The target is an LPD29 domain-containing protein from Tsukamurella, possibly a single domain of it.

Target sequence: MSTTEKISTTDTAKLVRKALRAQWPTEKFGVRRPHQSTWRLEIRWTNGPTEAEVRAATVGFIGCRTDRWGALTTHVYEVEGIHYIRTVDLATYQRIAAALVGQNTPRIAPEGLAVKIQTMTHIEHIRHELRQYGDPRQTVTFHGRAVAARRNDLAAAVDHVIETTPITTPSK

Starting binder sequence: SSLFSEIDDKLLKEFARGNIEFVKKYGLTKEDLKSPELSFRLTDKGIYAKFKGKIYKIIDGESYEITKEELESE

Backbone model:
Amino acid sequence: MSTTEKISTTDTAKLVRKALRAQWPTEKFGVRRPHQSTWRLEIRWTNGPTEAEVRAATVGFIGCRTDRWGALTTHVYEVEGIHYIRTVDLATYQRIAAALVGQNTPRIAPEGLAVKIQTMTHIEHIRHELRQYGDPRQTVTFHGRAVAARRNDLAAAVDHVIETTPITTPSK
Amino acid sequence: SSLFSEIDDKLLKEFARGNIEFVKKYGLTKEDLKSPELSFRLTDKGIYAKFKGKIYKIIDGESYEITKEELESE
Repeated sequence: MSTTEKISTTDTAKLVRKALRAQWPTEKFGVRRPHQSTWRLEIRWTNGPTEAEVRAATVGFIGCRTDRWGALTTHVYEVEGIHYIRTVDLATYQRIAAALVGQNTPRIAPEGLAVKIQTMTHIEHIRHELRQYGDPRQTVTFHGRAVAARRNDLAAAVDHVIETTPITTPSK
Repeated sequence: SSLFSEIDDKLLKEFARGNIEFVKKYGLTKEDLKSPELSFRLTDKGIYAKFKGKIYKIIDGESYEITKEELESE
């Protein structure tokens, strides 16, 4: 016979913060209840691990309806959902975009675009520029592997690489 | 005793790490991570997972499948 212990959303947020800090001690995570919600958490961070990694680390804090877990004592978290908000800074976006563009030049991207990207100061302007390039007959590659982007343009390719790439903060 | 009062930073790290290694080992997709068929539990006897009708125990980041009978005998 399993037993359960209810954990409030406020207390669950404390556990989530501790788990994230323990797993990624050099990263900064904001964990909060949007609009003082009794059932949702929001996790915000810049660069750092991928959303998939953070989701994997935290999905165990999403409450389930009572399950049979044998005779084990477990928790019932009142959190029903977690919203994950990862952003990347300009320098990181530029680095990844320039590298990807360079590796697909001149086949898909024109000469000089990777250098141009390094001079641009707004991510959305870079994204707009990158949307101009793509060839439905050719595969964008990054470090020798096909990029599984949702669209065939270079902006979508960069987005996929970012989504799947951890961006670790150097330890000091 | 209350399981909540015994949760410390080390146990939380092991839980988070075990979940991550499980996801890597079985190649779970973003959709799998959102699925109600996936659950992880931190319990008085350790870390467990259920996914697509299978039950697992996670020890030091390593997962191994157990039967329903083995779970009942914990």

Nothing here was measured: every structure and outcome is a computed prediction.

Were the binder to carry Leu3→Ser, how would it fare against the target? Likely on par with the starting sequence, which serves as the working design. In the binder's first helix, Leu3 rests against target Thr73 and His75 and makes a backbone hydrogen bond to Glu5. Serine gives up the packing but still hydrogen-bonds to Glu5, so a hydrophobic side chain seems optional here. Leu3 stays.

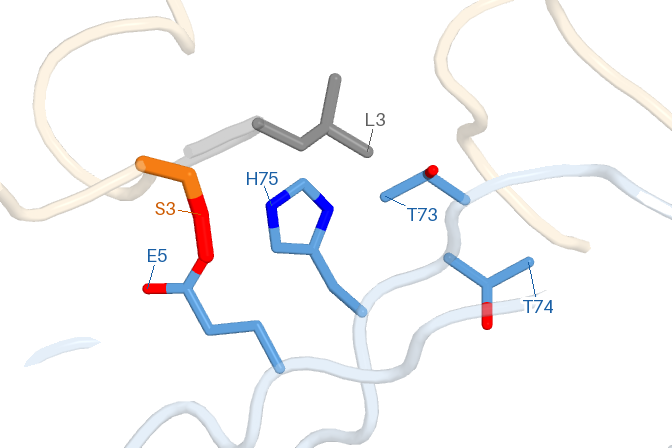
Leu3→Ser near target Glu5, Thr73 and His75, with the old side chain gray, the new one orange and target residues blue. Here and below, any dashes link polar atoms that lie close in one sampled model; the text goes by what most predictions agree on, which may be fewer bonds.

Would Ser39→Asn help or hurt the interaction? Neither, really, according to the prediction. Both small polar residues lie against target Trp69 from the binder's first strand, and the amide finds no new partner. The working design keeps serine.

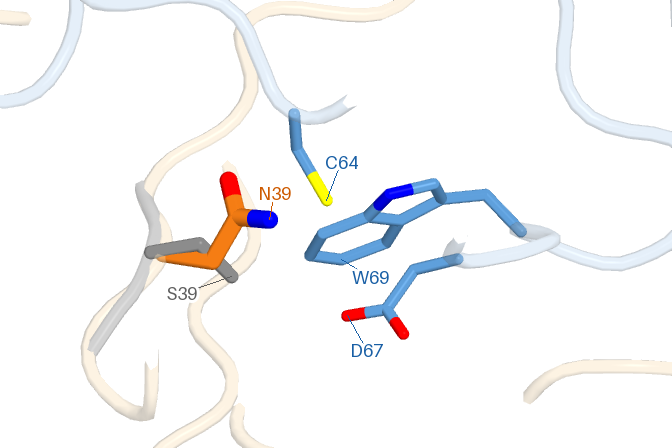
Ser39→Asn with target Cys64, Asp67 and Trp69.

If we make Lys50→Tyr, do we lose affinity? Yes, predicted affinity falls sharply. Lys50, on the binder's second strand, lies along target Trp69 and hydrogen-bonds to the backbone of Arg68. Tyrosine touches both residues but loses that bond. Binder Asp44 also loses its hydrogen bonds to target Thr73, while new ones form to Arg65, suggesting that the ring shifts how the binder sits. Lysine is retained.

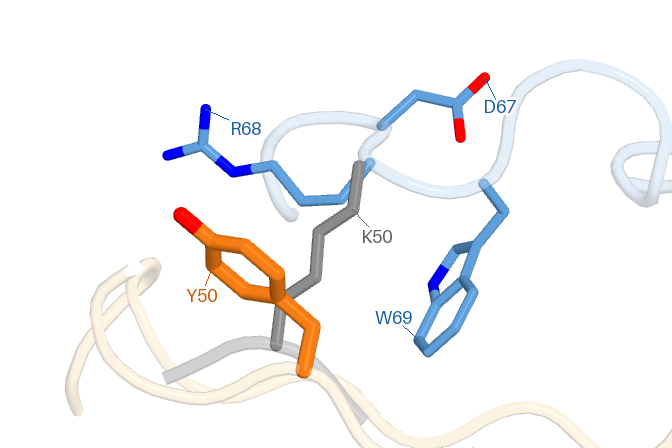
Lys50→Tyr with target Asp67, Arg68 and Trp69.

How would a binder carrying Ala49→Trp compare with the working design? Likely far worse. Ala49, also on the second strand, only grazes target Trp69, and with tryptophan the complex cannot be modelled reliably. There may be no room for so large a ring, though there are no trustworthy contacts to confirm this. Alanine stays.

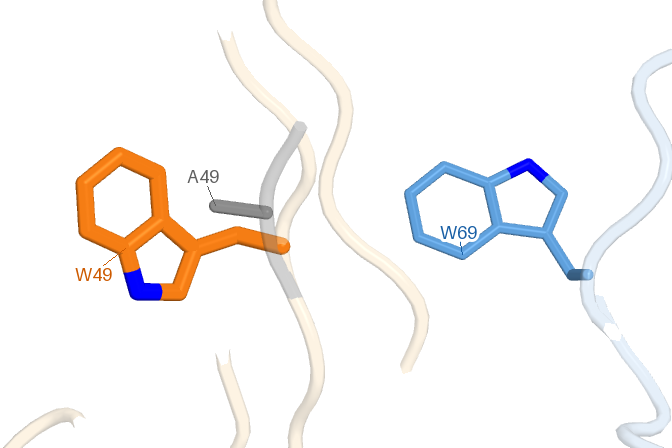
Ala49→Trp, overlaid on the earlier design's pose, beside target Trp69.

Would Ala49→Thr help or hurt? Neither, as modelled. Like alanine, threonine just brushes target Trp69, so the position tolerates a little more bulk without profiting from it. A salt bridge appears elsewhere, between binder Lys30 and target Glu51, but brings no overall gain. The replacement is not kept.

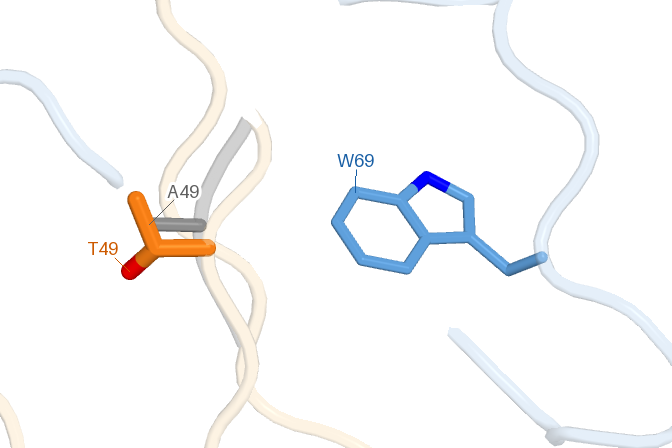
Ala49→Thr beside target Trp69.

Does Lys50→Trp cost us affinity? Yes, the predicted drop is large. Tryptophan hydrogen-bonds to target Asp67 and packs against Asp67, Trp69 and Leu72, but the bond to the Arg68 backbone is gone. As with tyrosine, binder Asp44 lets go of target Thr73. The new local contacts apparently cannot make up for those losses, and the working design is unchanged.

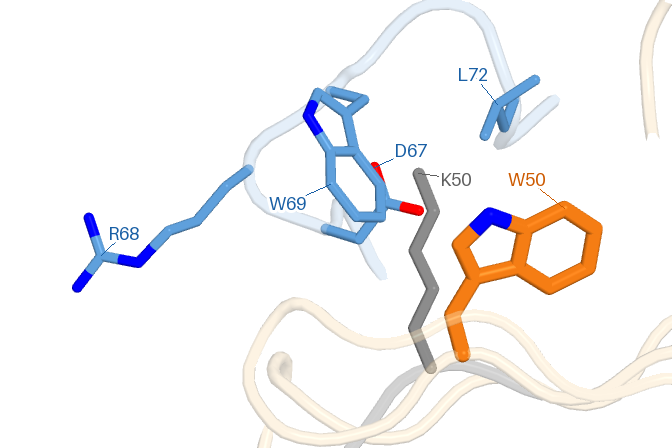
Lys50→Trp with target Asp67, Arg68, Trp69 and Leu72.

Were the binder to carry Arg41→Phe, how would it fare? Likely worse than the working design. From the first strand, Arg41 lies against target Cys64 and Trp69. Phenylalanine meets Thr66 instead, and binder Lys50 loses its hydrogen bond to target Arg68. A long, flexible side chain probably follows this loop better than a rigid ring, so arginine remains.

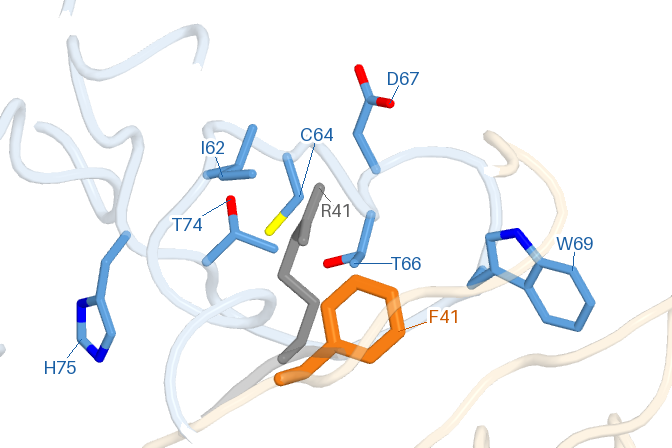
Arg41→Phe with target Cys64, Thr66 and Trp69.

Would Ala49→Met help or hurt the interaction? It is predicted to hurt. Methionine has no more hold on target Trp69 than alanine does. Binder Leu33 picks up a contact with target Val59, which does not explain the decline; the longer side chain may instead disturb the binder's own packing. Alanine is kept.

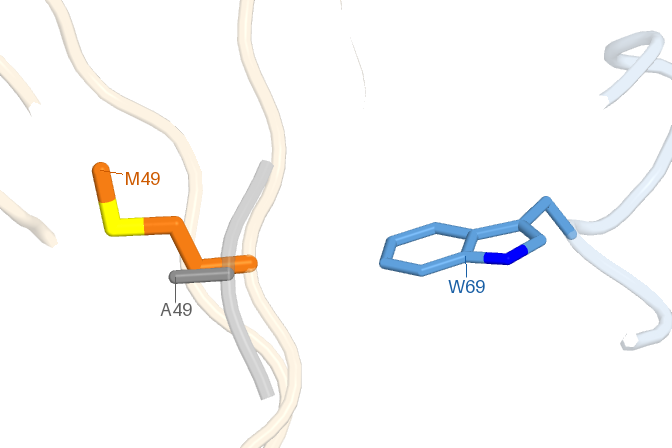
Ala49→Met beside target Trp69.

If we make Ala16→Val, do we lose affinity? No, the prediction is that we gain it. In the binder's second helix, Ala16 touches target Ala57. Valine keeps that contact and also reaches Phe61, plausibly filling a hydrophobic gap between the helices.

Elsewhere, binder Leu42 gains a backbone-to-backbone hydrogen bond with target His75, while binder Ile20 slips away from target Trp24. Binder Lys30 now contacts target Glu51 and Arg55, although its Glu51 salt bridge also appears in poorer designs and is unlikely to explain the gain alone. Val16 becomes part of the working design.

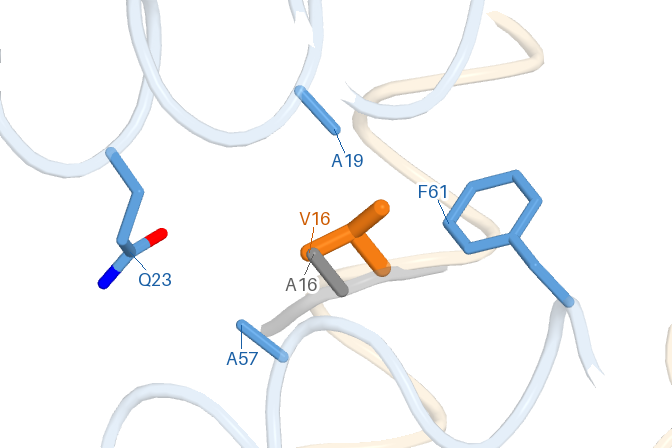
Ala16→Val with target Ala57 and Phe61.

How would the binder fare with Tyr48→Asp? Likely far worse than the working design. Tyr48, on the second strand, spans target Trp69 and Leu72, whereas aspartate reaches only Trp69. Binder Ile7 and Leu42 also lose touch with target His75, and the Leu42 backbone bond goes too. A short, charged side chain seems a poor cover for this hydrophobic patch. Tyrosine stays.

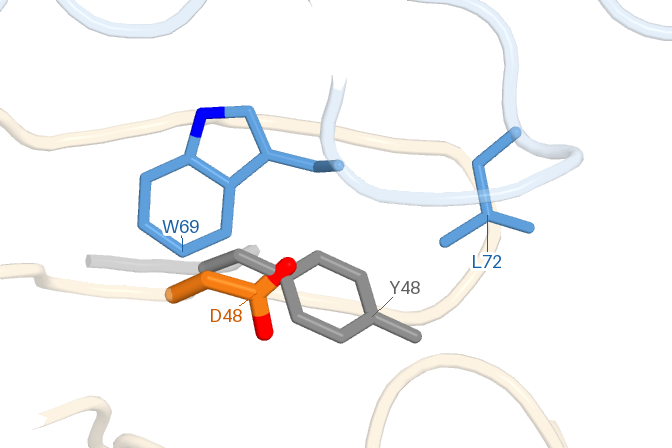
Tyr48→Asp with target Trp69 and Leu72.

Would Lys50→Phe help or hurt? It is expected to hurt badly. In the working design, Lys50 now forms a salt bridge with target Asp67 alongside its contacts with Arg68 and Trp69. Phenylalanine has neither a charge nor a side-chain hydrogen bond donor, and no dependable binding pose emerges. Taken with tyrosine and tryptophan, this suggests that the loop prefers a slender, positively charged partner. Lysine remains.

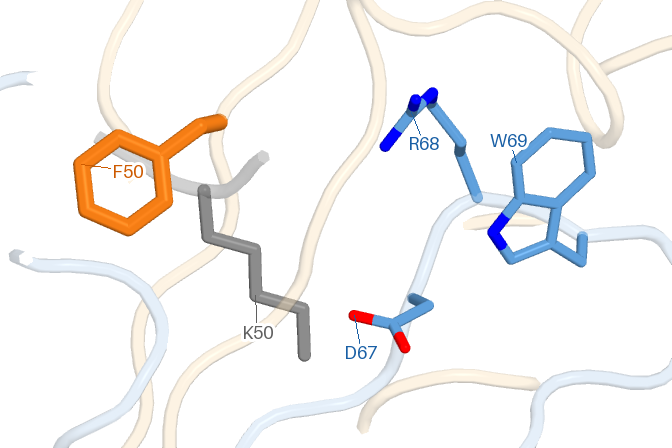
Lys50→Phe with target Asp67, Arg68 and Trp69.

If we make Phe4→Gly, do we lose affinity? No, predicted affinity is about the same. Phe4, in the first helix, leans on target Asp11 and Leu15, while glycine makes no lasting contact. Even a large ring at the interface can evidently contribute little. With nothing gained, the working design keeps Phe4.

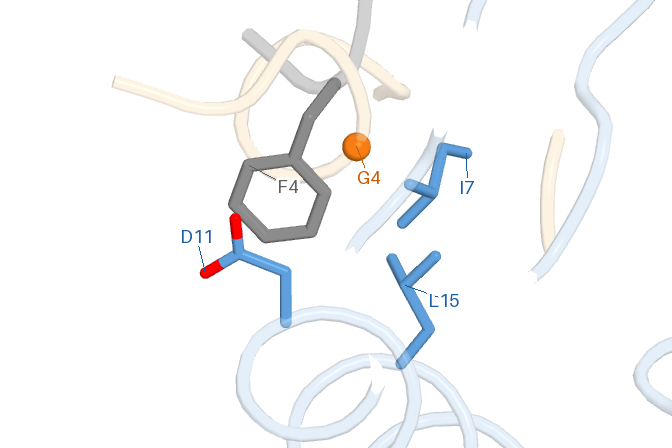
Phe4→Gly with target Ile7, Asp11 and Leu15.

Were the binder to carry Lys30→Ile, how would it compare? Likely better than the working design. In the binder's third helix, Lys30 forms salt bridges with target Glu51 and Glu163, but it also lies against Arg55, which is likewise positive. Isoleucine gives up the bridges and packs against Glu51, Ala52 and Arg55. Removing the repulsion and adding nonpolar contact probably outweighs the lost ion pairs. Ile30 joins Val16 in the working design.

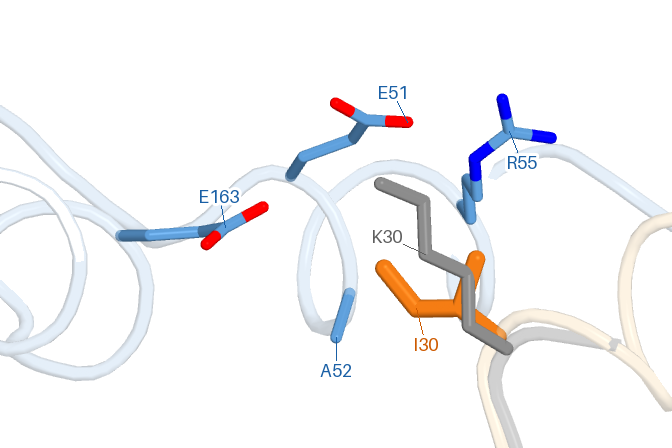
Lys30→Ile with target Glu51, Ala52, Arg55 and Glu163.

Would Ala49→Val help or hurt the interaction? The prediction is that it hurts greatly. Alanine's faint contact with target Trp69 gives way to a complex with no reliable pose. Size alone cannot account for this, since the similarly shaped threonine is tolerated, albeit in a design without Val16 and Ile30. The contacts leave the difference unexplained, and alanine stays.

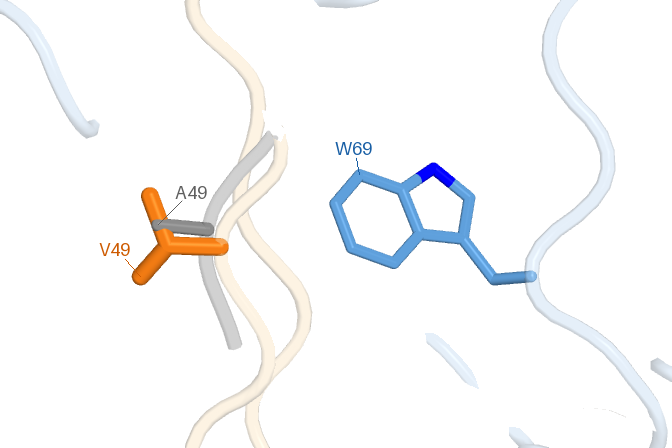
Ala49→Val, overlaid on the earlier design's pose, beside target Trp69.

Do we lose affinity with Phe40→Ile? Yes, predicted affinity falls steeply. From the first strand, Phe40 rests on target Val59 and Gly60, and with isoleucine the binder's placement becomes uncertain. Glycine leaves a shallow surface that a flat ring may cover better than a branched chain, so being hydrophobic does not appear to be enough. Phenylalanine is retained.

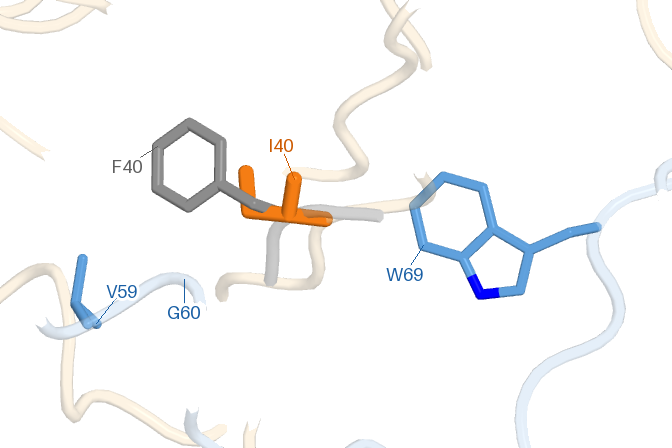
Phe40→Ile, overlaid on the earlier design's pose, with target Val59, Gly60 and Trp69.

How would a binder carrying Phe4→Tyr fare? Likely on par with the working design. Tyrosine lies against target Asp11 and Leu15 just as phenylalanine does, and its hydroxyl adds no hydrogen bond to the target. Together with the glycine result, this points to a permissive position. Phe4 stays.

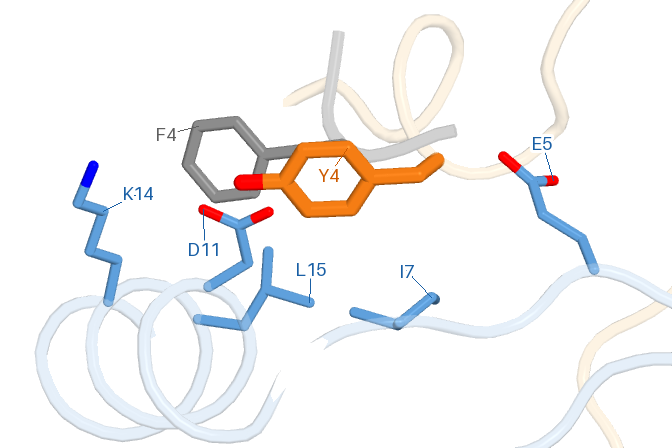
Phe4→Tyr with target Asp11, Lys14 and Leu15.

The best design overall carries Ala16→Val/Lys30→Ile. It is predicted to bind far better than the starting sequence, and its interface is modelled with confidence.

Final binder sequence: SSLFSEIDDKLLKEFVRGNIEFVKKYGLTIEDLKSPELSFRLTDKGIYAKFKGKIYKIIDGESYEITKEELESE

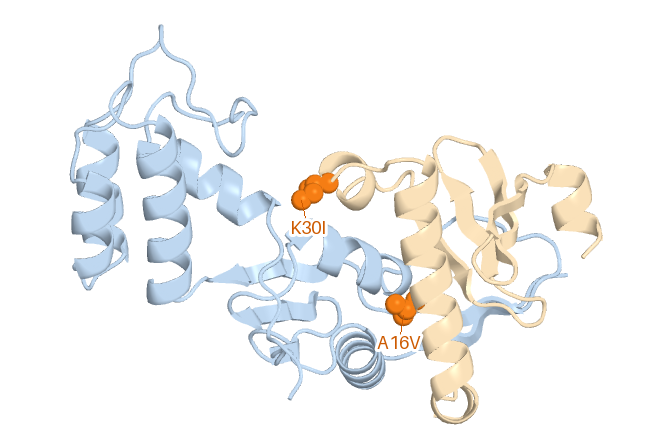
The final complex, with the target pale blue, the binder pale orange and the replaced side chains, Val16 and Ile30, as orange spheres.

Along the target's helical surface from Glu51 to Phe61, the predictions favor well-fitted nonpolar side chains: valine at binder position 16 against Ala57 and Phe61, isoleucine at 30 beside Ala52 and Arg55, and a phenylalanine ring at 40 over Val59 and Gly60. Binder Leu12, Phe15 and Ile20 extend this packing, though they are untested.

At the target loop around Trp69, the predictions favor mixed chemistry. Binder Tyr48 covers Trp69 and Leu72, while Arg41 and Lys50 lay long chains against Trp69, with the lysine also binding Asp67 and the Arg68 backbone. The hydrogen bonds from binder Leu42 and Asp44 to target His75 and Thr73 look worth preserving, since their loss accompanies several of the largest predicted declines.

The predictions argue against aromatic rings at binder positions 41 and 50, aspartate at 48, isoleucine at 40, and lysine at 30, next to target Arg55. Position 49 is safest as alanine, with threonine the only tolerated alternative among those tried. Positions 3, 4 and 39 accept the replacements tested without benefit, making them the likeliest places to vary the sequence at little predicted cost.